Designing a minibinder against ferrous iron transport protein A

An arginine stands out from a helix of ferrous iron transport protein A from Geovibrio, placing a positive charge beside a hydrophobic patch and an exposed strand edge. This is the site for a 90-residue minibinder. Nothing here has been assayed: all structures and effects on binding are a model's predictions.

Target sequence: MCSNFITAEGTICLADAKKGEKCEIAGFCKCCDRQSVRRLIDFGFIKGRTLEIVEDAGDGNLTVDLEGNRLCICGNLSSKINITPCRHRHGRHR

Starting binder sequence: SPSFRAGSVRPVRKPGAKDENGNPIIFVELRSPSGFGFMSAVSAPKSPEAREALVRRVEREIRRALRSAGYEVDEELVREVLRRLRRLLQ

Computed backbone of the complex, before any changes:
């Protein structure tokens, strides 16, 4: 009984984010197994961190800037990461 | 253009991680000391045709990611990643 739809407080899947959006990692889909979550966390996908969508290559493949690191996420992974869109801040890069 | 230099290269089979059809999940990870990373998670299919299609898909994903990040594609790196992936699919 797993879902990657919008949850409380307006979270969405990373896979649904648009190029240029800034987002905060809210967690992982409940259907995501523990080993997959462990690998995502080790790769830098930690709740509370912000990211920006740099490129959408299609086929579910995204490139993000996660705290200064450029990460390409492919396959089913982007559908398992829940995010909250962030408001834009005045004149800030991040 | 700089050549990609991997800090780690790991197609990894997770024995306890499975998709809805019971197929194992394999992670393909590349990391660079420069801060570039690539991660793909794929279900290991049973049929030989689906396995070959998976290998080709992973190859395309890696090549695209390296080029998009501005790296020259290191053919030996790609070959090694795919060799390890094929071994895990056996």

Each variant mutates the working design, the best binder so far, which changes only when a variant outranks it.

Problem: How does the starting binder respond to Lys14Leu + Glu29Arg + Phe38Met, in a loop, the second strand and the third strand respectively?

Solution: Predicted affinity decreases sharply. The binder cannot be placed reliably, so its new contacts are unknown. Glu29 originally forms a salt bridge with target Arg39, making charge repulsion a plausible cause, though that mutation is not isolated.

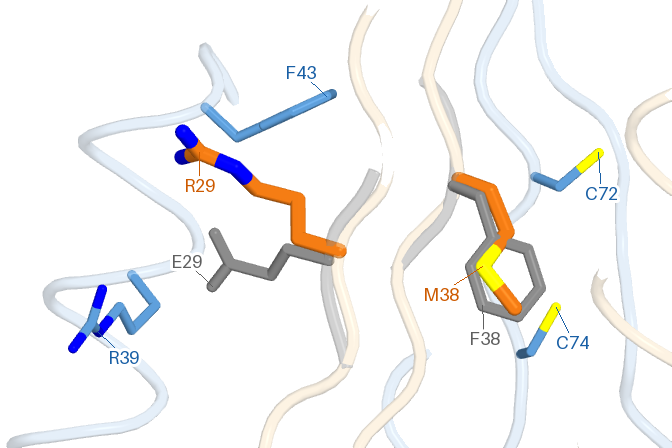
Phe38Met and Glu29Arg near target Arg39, Phe43, Cys72 and Cys74, with old side chains gray, new ones orange and target residues blue. In every panel, a dashed line is a polar contact in that particular model; the text follows the consensus of the predictions, so the two can differ.

Problem: What does Glu61Tyr do in the binder's first helix?

Solution: It ranks far lower. Like glutamate, tyrosine touches target Cys74, and it adds packing with target Asn61 and a hydrogen bond to the Ile73 backbone. Binder Phe38 loses its contact with Cys74, so the rings may compete for space in this setting.

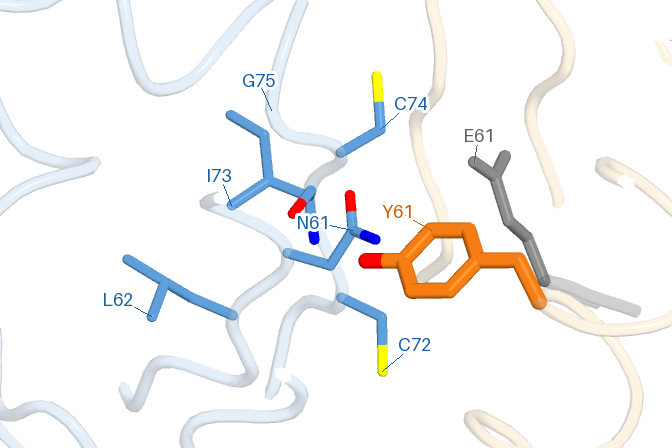
Glu61Tyr beside target Asn61, Ile73 and Cys74.

Problem: What follows from Lys14Ser + Phe27Lys + Ala65Ser, spread over loop, second strand and helix?

Solution: The calculation strongly disfavors it and finds no dependable binding arrangement. The original residues meet target Gln35, Ser36, Arg39 and Cys72. Replacing the ring beside Arg39 with positive lysine may be especially costly.

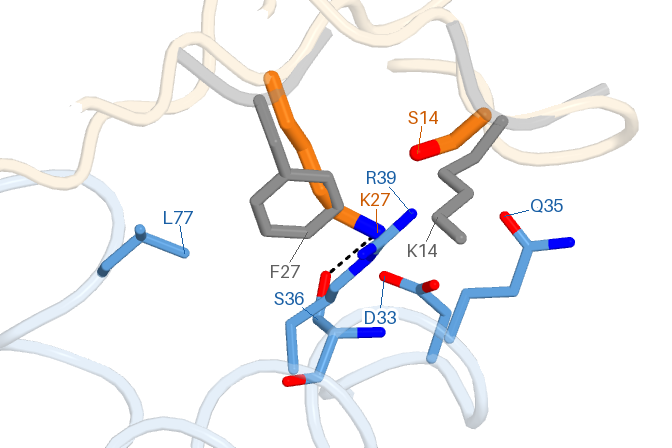
Phe27Lys and Lys14Ser near target Gln35, Ser36 and Arg39.

Problem: How does Phe36Asp fare in the third strand?

Solution: The ranking is essentially unchanged, and the mutation is not kept. The ring's contact with target Cys72 gives way to packing against target Arg70 and a hydrogen bond to its backbone, apparently an even trade.

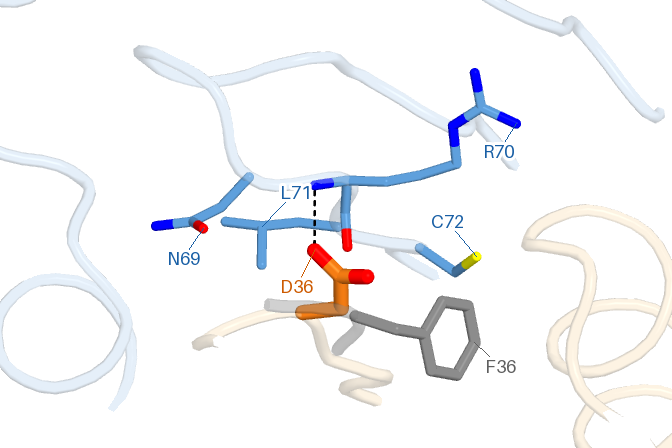
Phe36Asp beside target Arg70 and Cys72.

Problem: Where does Lys14Arg + Phe38Tyr + Arg57Val rank, with changes in loop, third strand and helix?

Solution: It ranks lower. Binder Arg14 still touches target Gln35 but brings its charge near target Arg39, while Tyr38 keeps target Cys74 and loses Cys72. Either could contribute. Position 57 has no lasting target contact before or after.

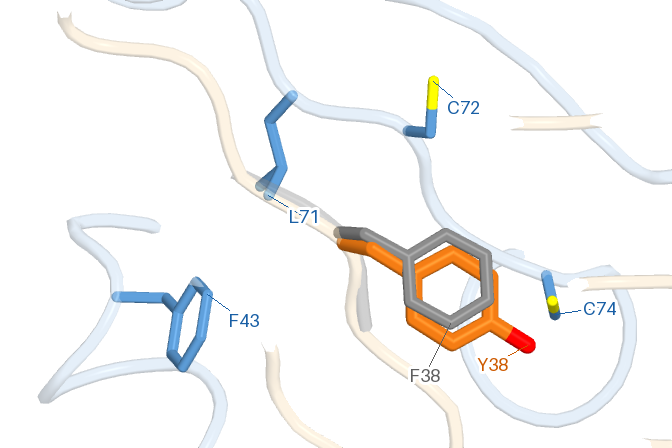
Phe38Tyr near target Phe43, Cys72 and Cys74.

Problem: What is the effect of Ala69Met in the helix?

Solution: Predicted affinity decreases. Alanine only grazes target Arg70, and methionine merely brushes Arg70 and Cys72. Binder Phe36 meanwhile loses Cys72, suggesting that the longer chain disturbs a neighbor without packing well itself.

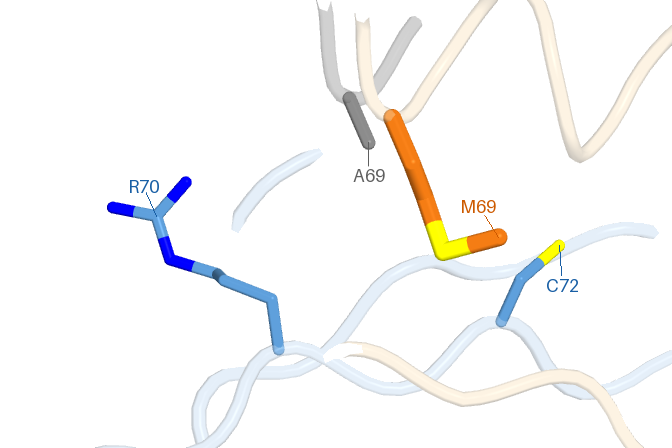
Ala69Met beside target Arg70 and Cys72.

Problem: How do the loop, strand and helix mutations Gly16Gln + Ala41Lys + Glu61Met fare together?

Solution: They are disfavored by the calculation. Gln16 reaches target Asp33, and Lys41 adds a salt bridge to it and hydrogen bonds with target Ser36 and Asn76. However, Met61 retains little contact with target Cys74, and binder Lys14 leaves target Gln35. These losses, or the cost of stripping water from polar groups, may outweigh the gains.

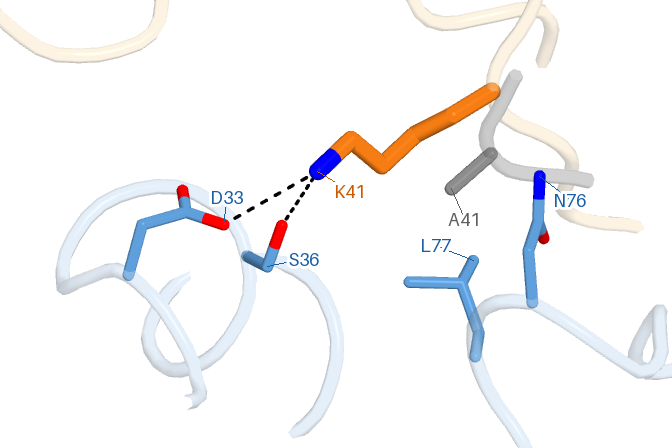
Ala41Lys among target Asp33, Ser36, Asn76 and Leu77.

Problem: What happens with Phe36Asp + Met39Ile + Ala41Met, all in the third strand?

Solution: The variant ranks about level and is set aside. Asp36 again meets target Arg70. Ile39 keeps the backbone pairing and touches target Phe43 and Leu77, but lacks methionine's reach to Arg39 and Leu40. Met41 adds target Lys80, while binder Lys14 loses target Gln35. The changes may cancel.

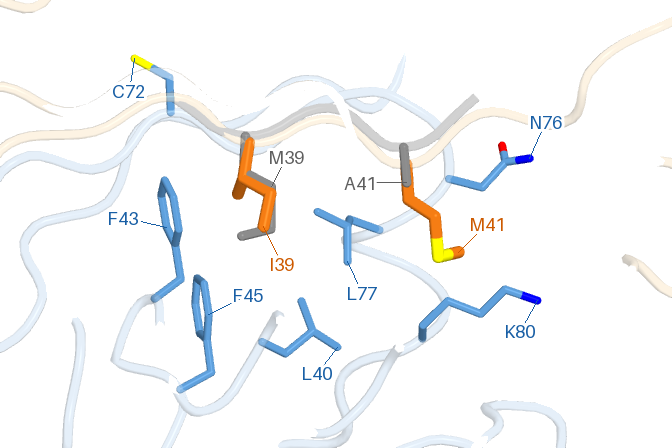
Met39Ile and Ala41Met near target Leu40, Phe43, Leu77 and Lys80.

Problem: How does Lys14Leu + Met39Ile + Ala41Met compare?

Solution: It ranks higher and becomes the working design. Leu14 keeps target Gln35 and adds packing against Arg39, whose stem can accommodate a nonpolar neighbor. Ile39 nestles against target Phe43, Ile73 and Leu77, and Met41 adds Lys80 and backbone pairing with Asn76. Comparison with the preceding variant suggests that Leu14 helps, but position 36 differs too.

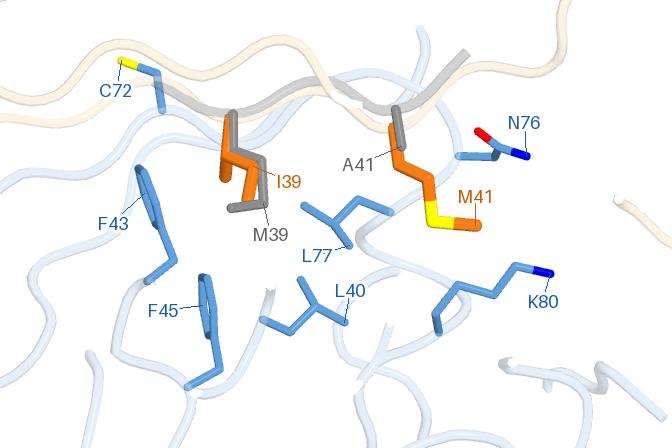
Met39Ile and Ala41Met near target Phe43, Asn76, Leu77 and Lys80.

Problem: What does Arg10Tyr + Ile25Asp + Arg31Phe do in the first two strands?

Solution: Predicted affinity decreases greatly, and the binder shifts on the target. Tyr10 removes a positive charge near target Arg39, but neither it nor Asp25 holds a contact. Phe31 still touches target Phe43 yet cannot supply arginine's hydrogen bond to that backbone, possibly loosening an anchor.

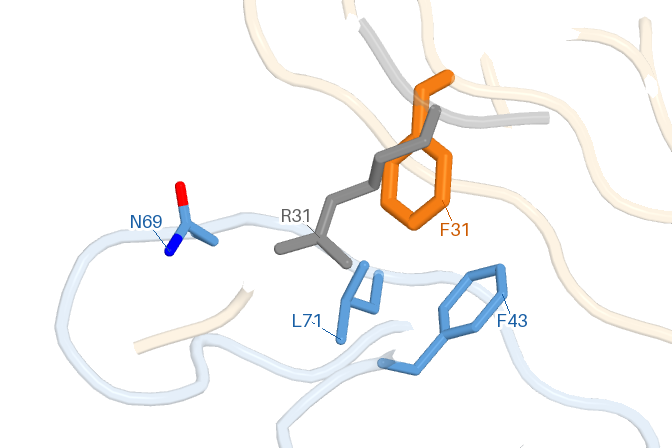
Arg31Phe near target Phe43, Asn69 and Leu71.

Problem: How is Glu29Tyr + Glu61Met + Ala65Ile, in the second strand and helix, judged?

Solution: The calculation disfavors it. Tyr29 keeps target Phe43 but forfeits the Arg39 salt bridge, and Met61 loses both a hydrogen bond to target Asn61 and packing with Cys74. Ile65 touches target Cys72 as alanine does. The missing polar bonds are a likely cost.

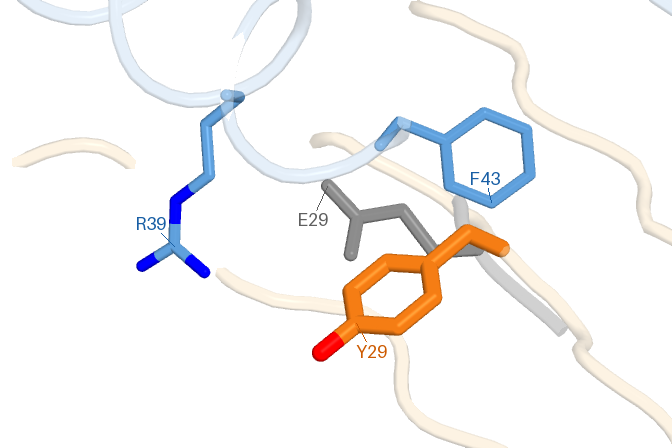
Glu29Tyr beside target Arg39 and Phe43.

Problem: What results from Phe36Arg in the third strand?

Solution: This variant ranks much lower. Phenylalanine lies against target Arg70 and Cys72, whereas arginine loses that packing and sets a positive charge beside Arg70. Because aspartate is tolerated here, repulsion is a likelier explanation than loss of the ring.

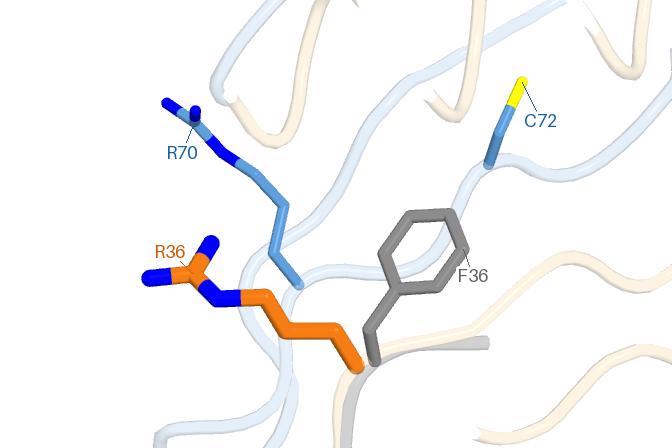
Phe36Arg beside target Arg70 and Cys72.

Problem: Where does Val12Leu + Phe27Met + Glu29Val, in the first two strands, place the binder?

Solution: It ranks far below the working design. Leu12 scarcely reaches target Arg39, which valine contacts, and Met27 keeps Arg39 but loses target Ser36 and Leu40. Val29 cannot form the salt bridge. Together these probably loosen the modelled grip on the target helix.

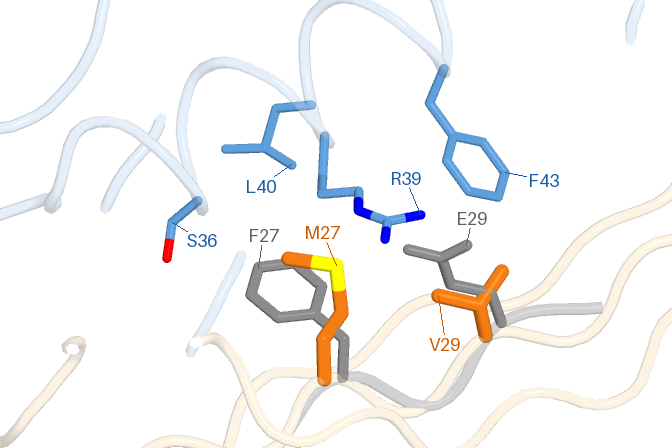
Phe27Met and Glu29Val near target Ser36, Arg39, Leu40 and Phe43.

Problem: What comes of Phe36Asp + Glu61Tyr + Ala69Leu, across the third strand and helix?

Solution: Predicted affinity increases, and all three mutations enter the working design. Asp36 gives up target Cys72 and hydrogen-bonds to the Arg70 backbone. Leu69 covers target Arg70, Leu71 and Cys72, far beyond alanine's reach. Tyr61 swaps a hydrogen bond with target Asn61 for one with the Cys72 backbone. In the starting binder, Asp36 alone is neutral and Tyr61 strongly disfavored, so context seems important. Leucine may fill space vacated by Phe36, though no variant isolates it.

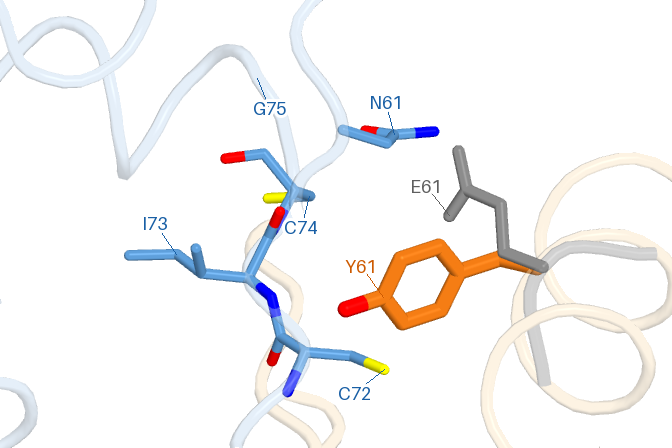
Glu61Tyr near target Asn61, Cys72 and Cys74.

Problem: How does the third strand take Gly35Phe + Asp36Ile + Ser40Ala?

Solution: The combination is heavily disfavored by the calculation. Phe35 gains packing with target Asn69, and Ala40 retains target Cys74. Ile36 leaves target Arg70 for Phe43, while binder Arg31 loses its hydrogen bond to Phe43 and approaches positive target Arg39. The new packing seems a poor substitute for those polar anchors.

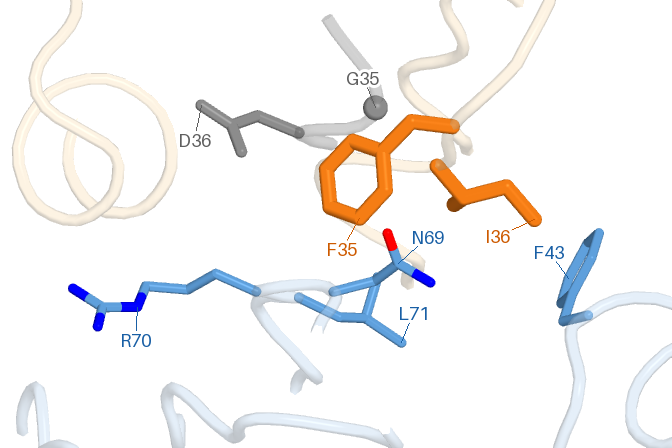
Asp36Ile and Gly35Phe near target Phe43, Asn69 and Arg70, with the old binder overlaid on the new pose.

Problem: What does Pro11Val do in the first strand?

Solution: It is favored by the calculation and joins the working design. Neither residue makes a lasting target contact, so the effect is presumably indirect, perhaps because valine suits a strand better than proline. Nearby, binder Leu14 gains contacts with target Ser36 and Arg39, and Pro15 a backbone hydrogen bond to target Gln35, although some packing is lost elsewhere.

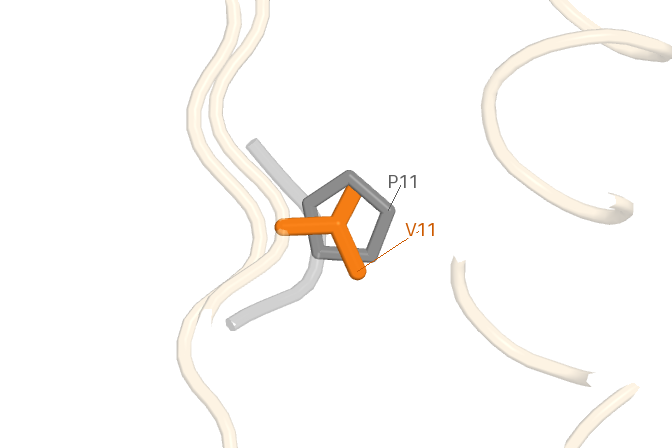
Pro11Val, with no target residue close enough to be drawn.

Problem: How does Phe27Ile + Glu29Gln + Phe38Gly fare in the second and third strands?

Solution: There is a large decrease in predicted affinity. Ile27 only skims target Arg39, where the ring spans Ser36, Arg39 and Leu77. Neutral Gln29 loses the salt bridge, and Gly38 has no side chain to rest on target Cys74. Each loss could contribute.

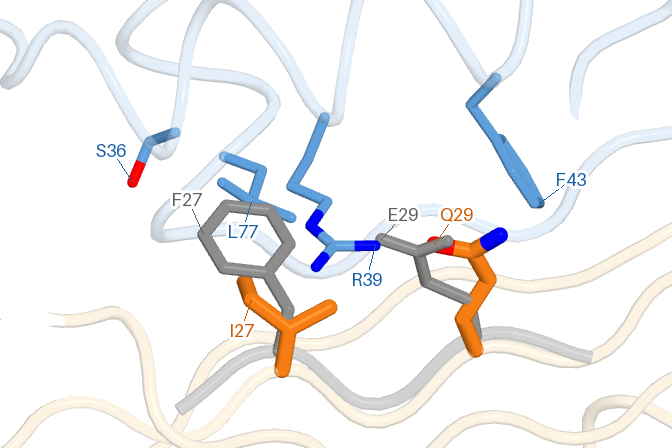
Phe27Ile and Glu29Gln near target Ser36, Arg39, Phe43 and Leu77.

The best design overall carries Pro11Val + Lys14Leu + Phe36Asp + Met39Ile + Ala41Met + Glu61Tyr + Ala69Leu. It ranks far higher than the start, and its interface is predicted with confidence.

Final binder sequence: SPSFRAGSVRVVRLPGAKDENGNPIIFVELRSPSGDGFISMVSAPKSPEAREALVRRVERYIRRALRSLGYEVDEELVREVLRRLRRLLQ

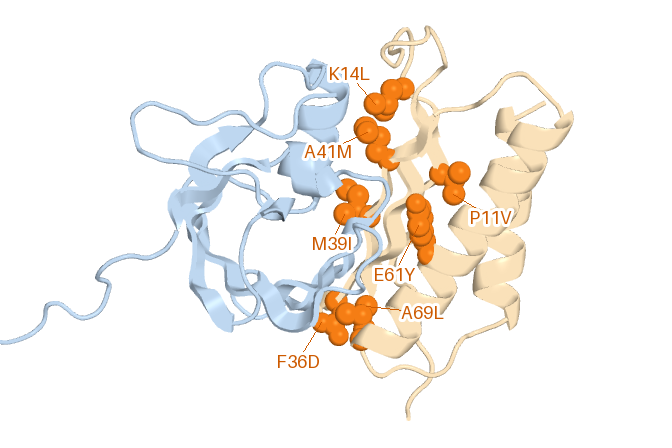
The final complex, with the target pale blue, the binder pale orange and side chains that differ from the start as orange spheres.

Against this target, the predictions favor a binder strand whose backbone, at Gly37 and Ile39, pairs with target Arg70, Cys72 and Cys74. Nonpolar side chains at binder positions 39 and 41 cover the patch formed by target Phe43, Ile73 and Leu77, while binder Phe38 rests on Cys74. Around target Arg39, they favor an acid at binder position 29, an aromatic ring at 27 and leucine at 14, with valine at 11 in support.

Binder Arg31 and Asp36 supply hydrogen bonds to the target backbone, and Asp36 also forms a salt bridge with target Arg70. On the binder helix, Tyr61 and Leu69 are favored in combination with Asp36, whereas the lone enlargements tried at those positions are not. The predictions argue against positive charges at binder positions 27, 29 and 36, against giving up the Glu29 salt bridge or the Phe27 ring, and against trading the polar anchors for hydrophobic bulk.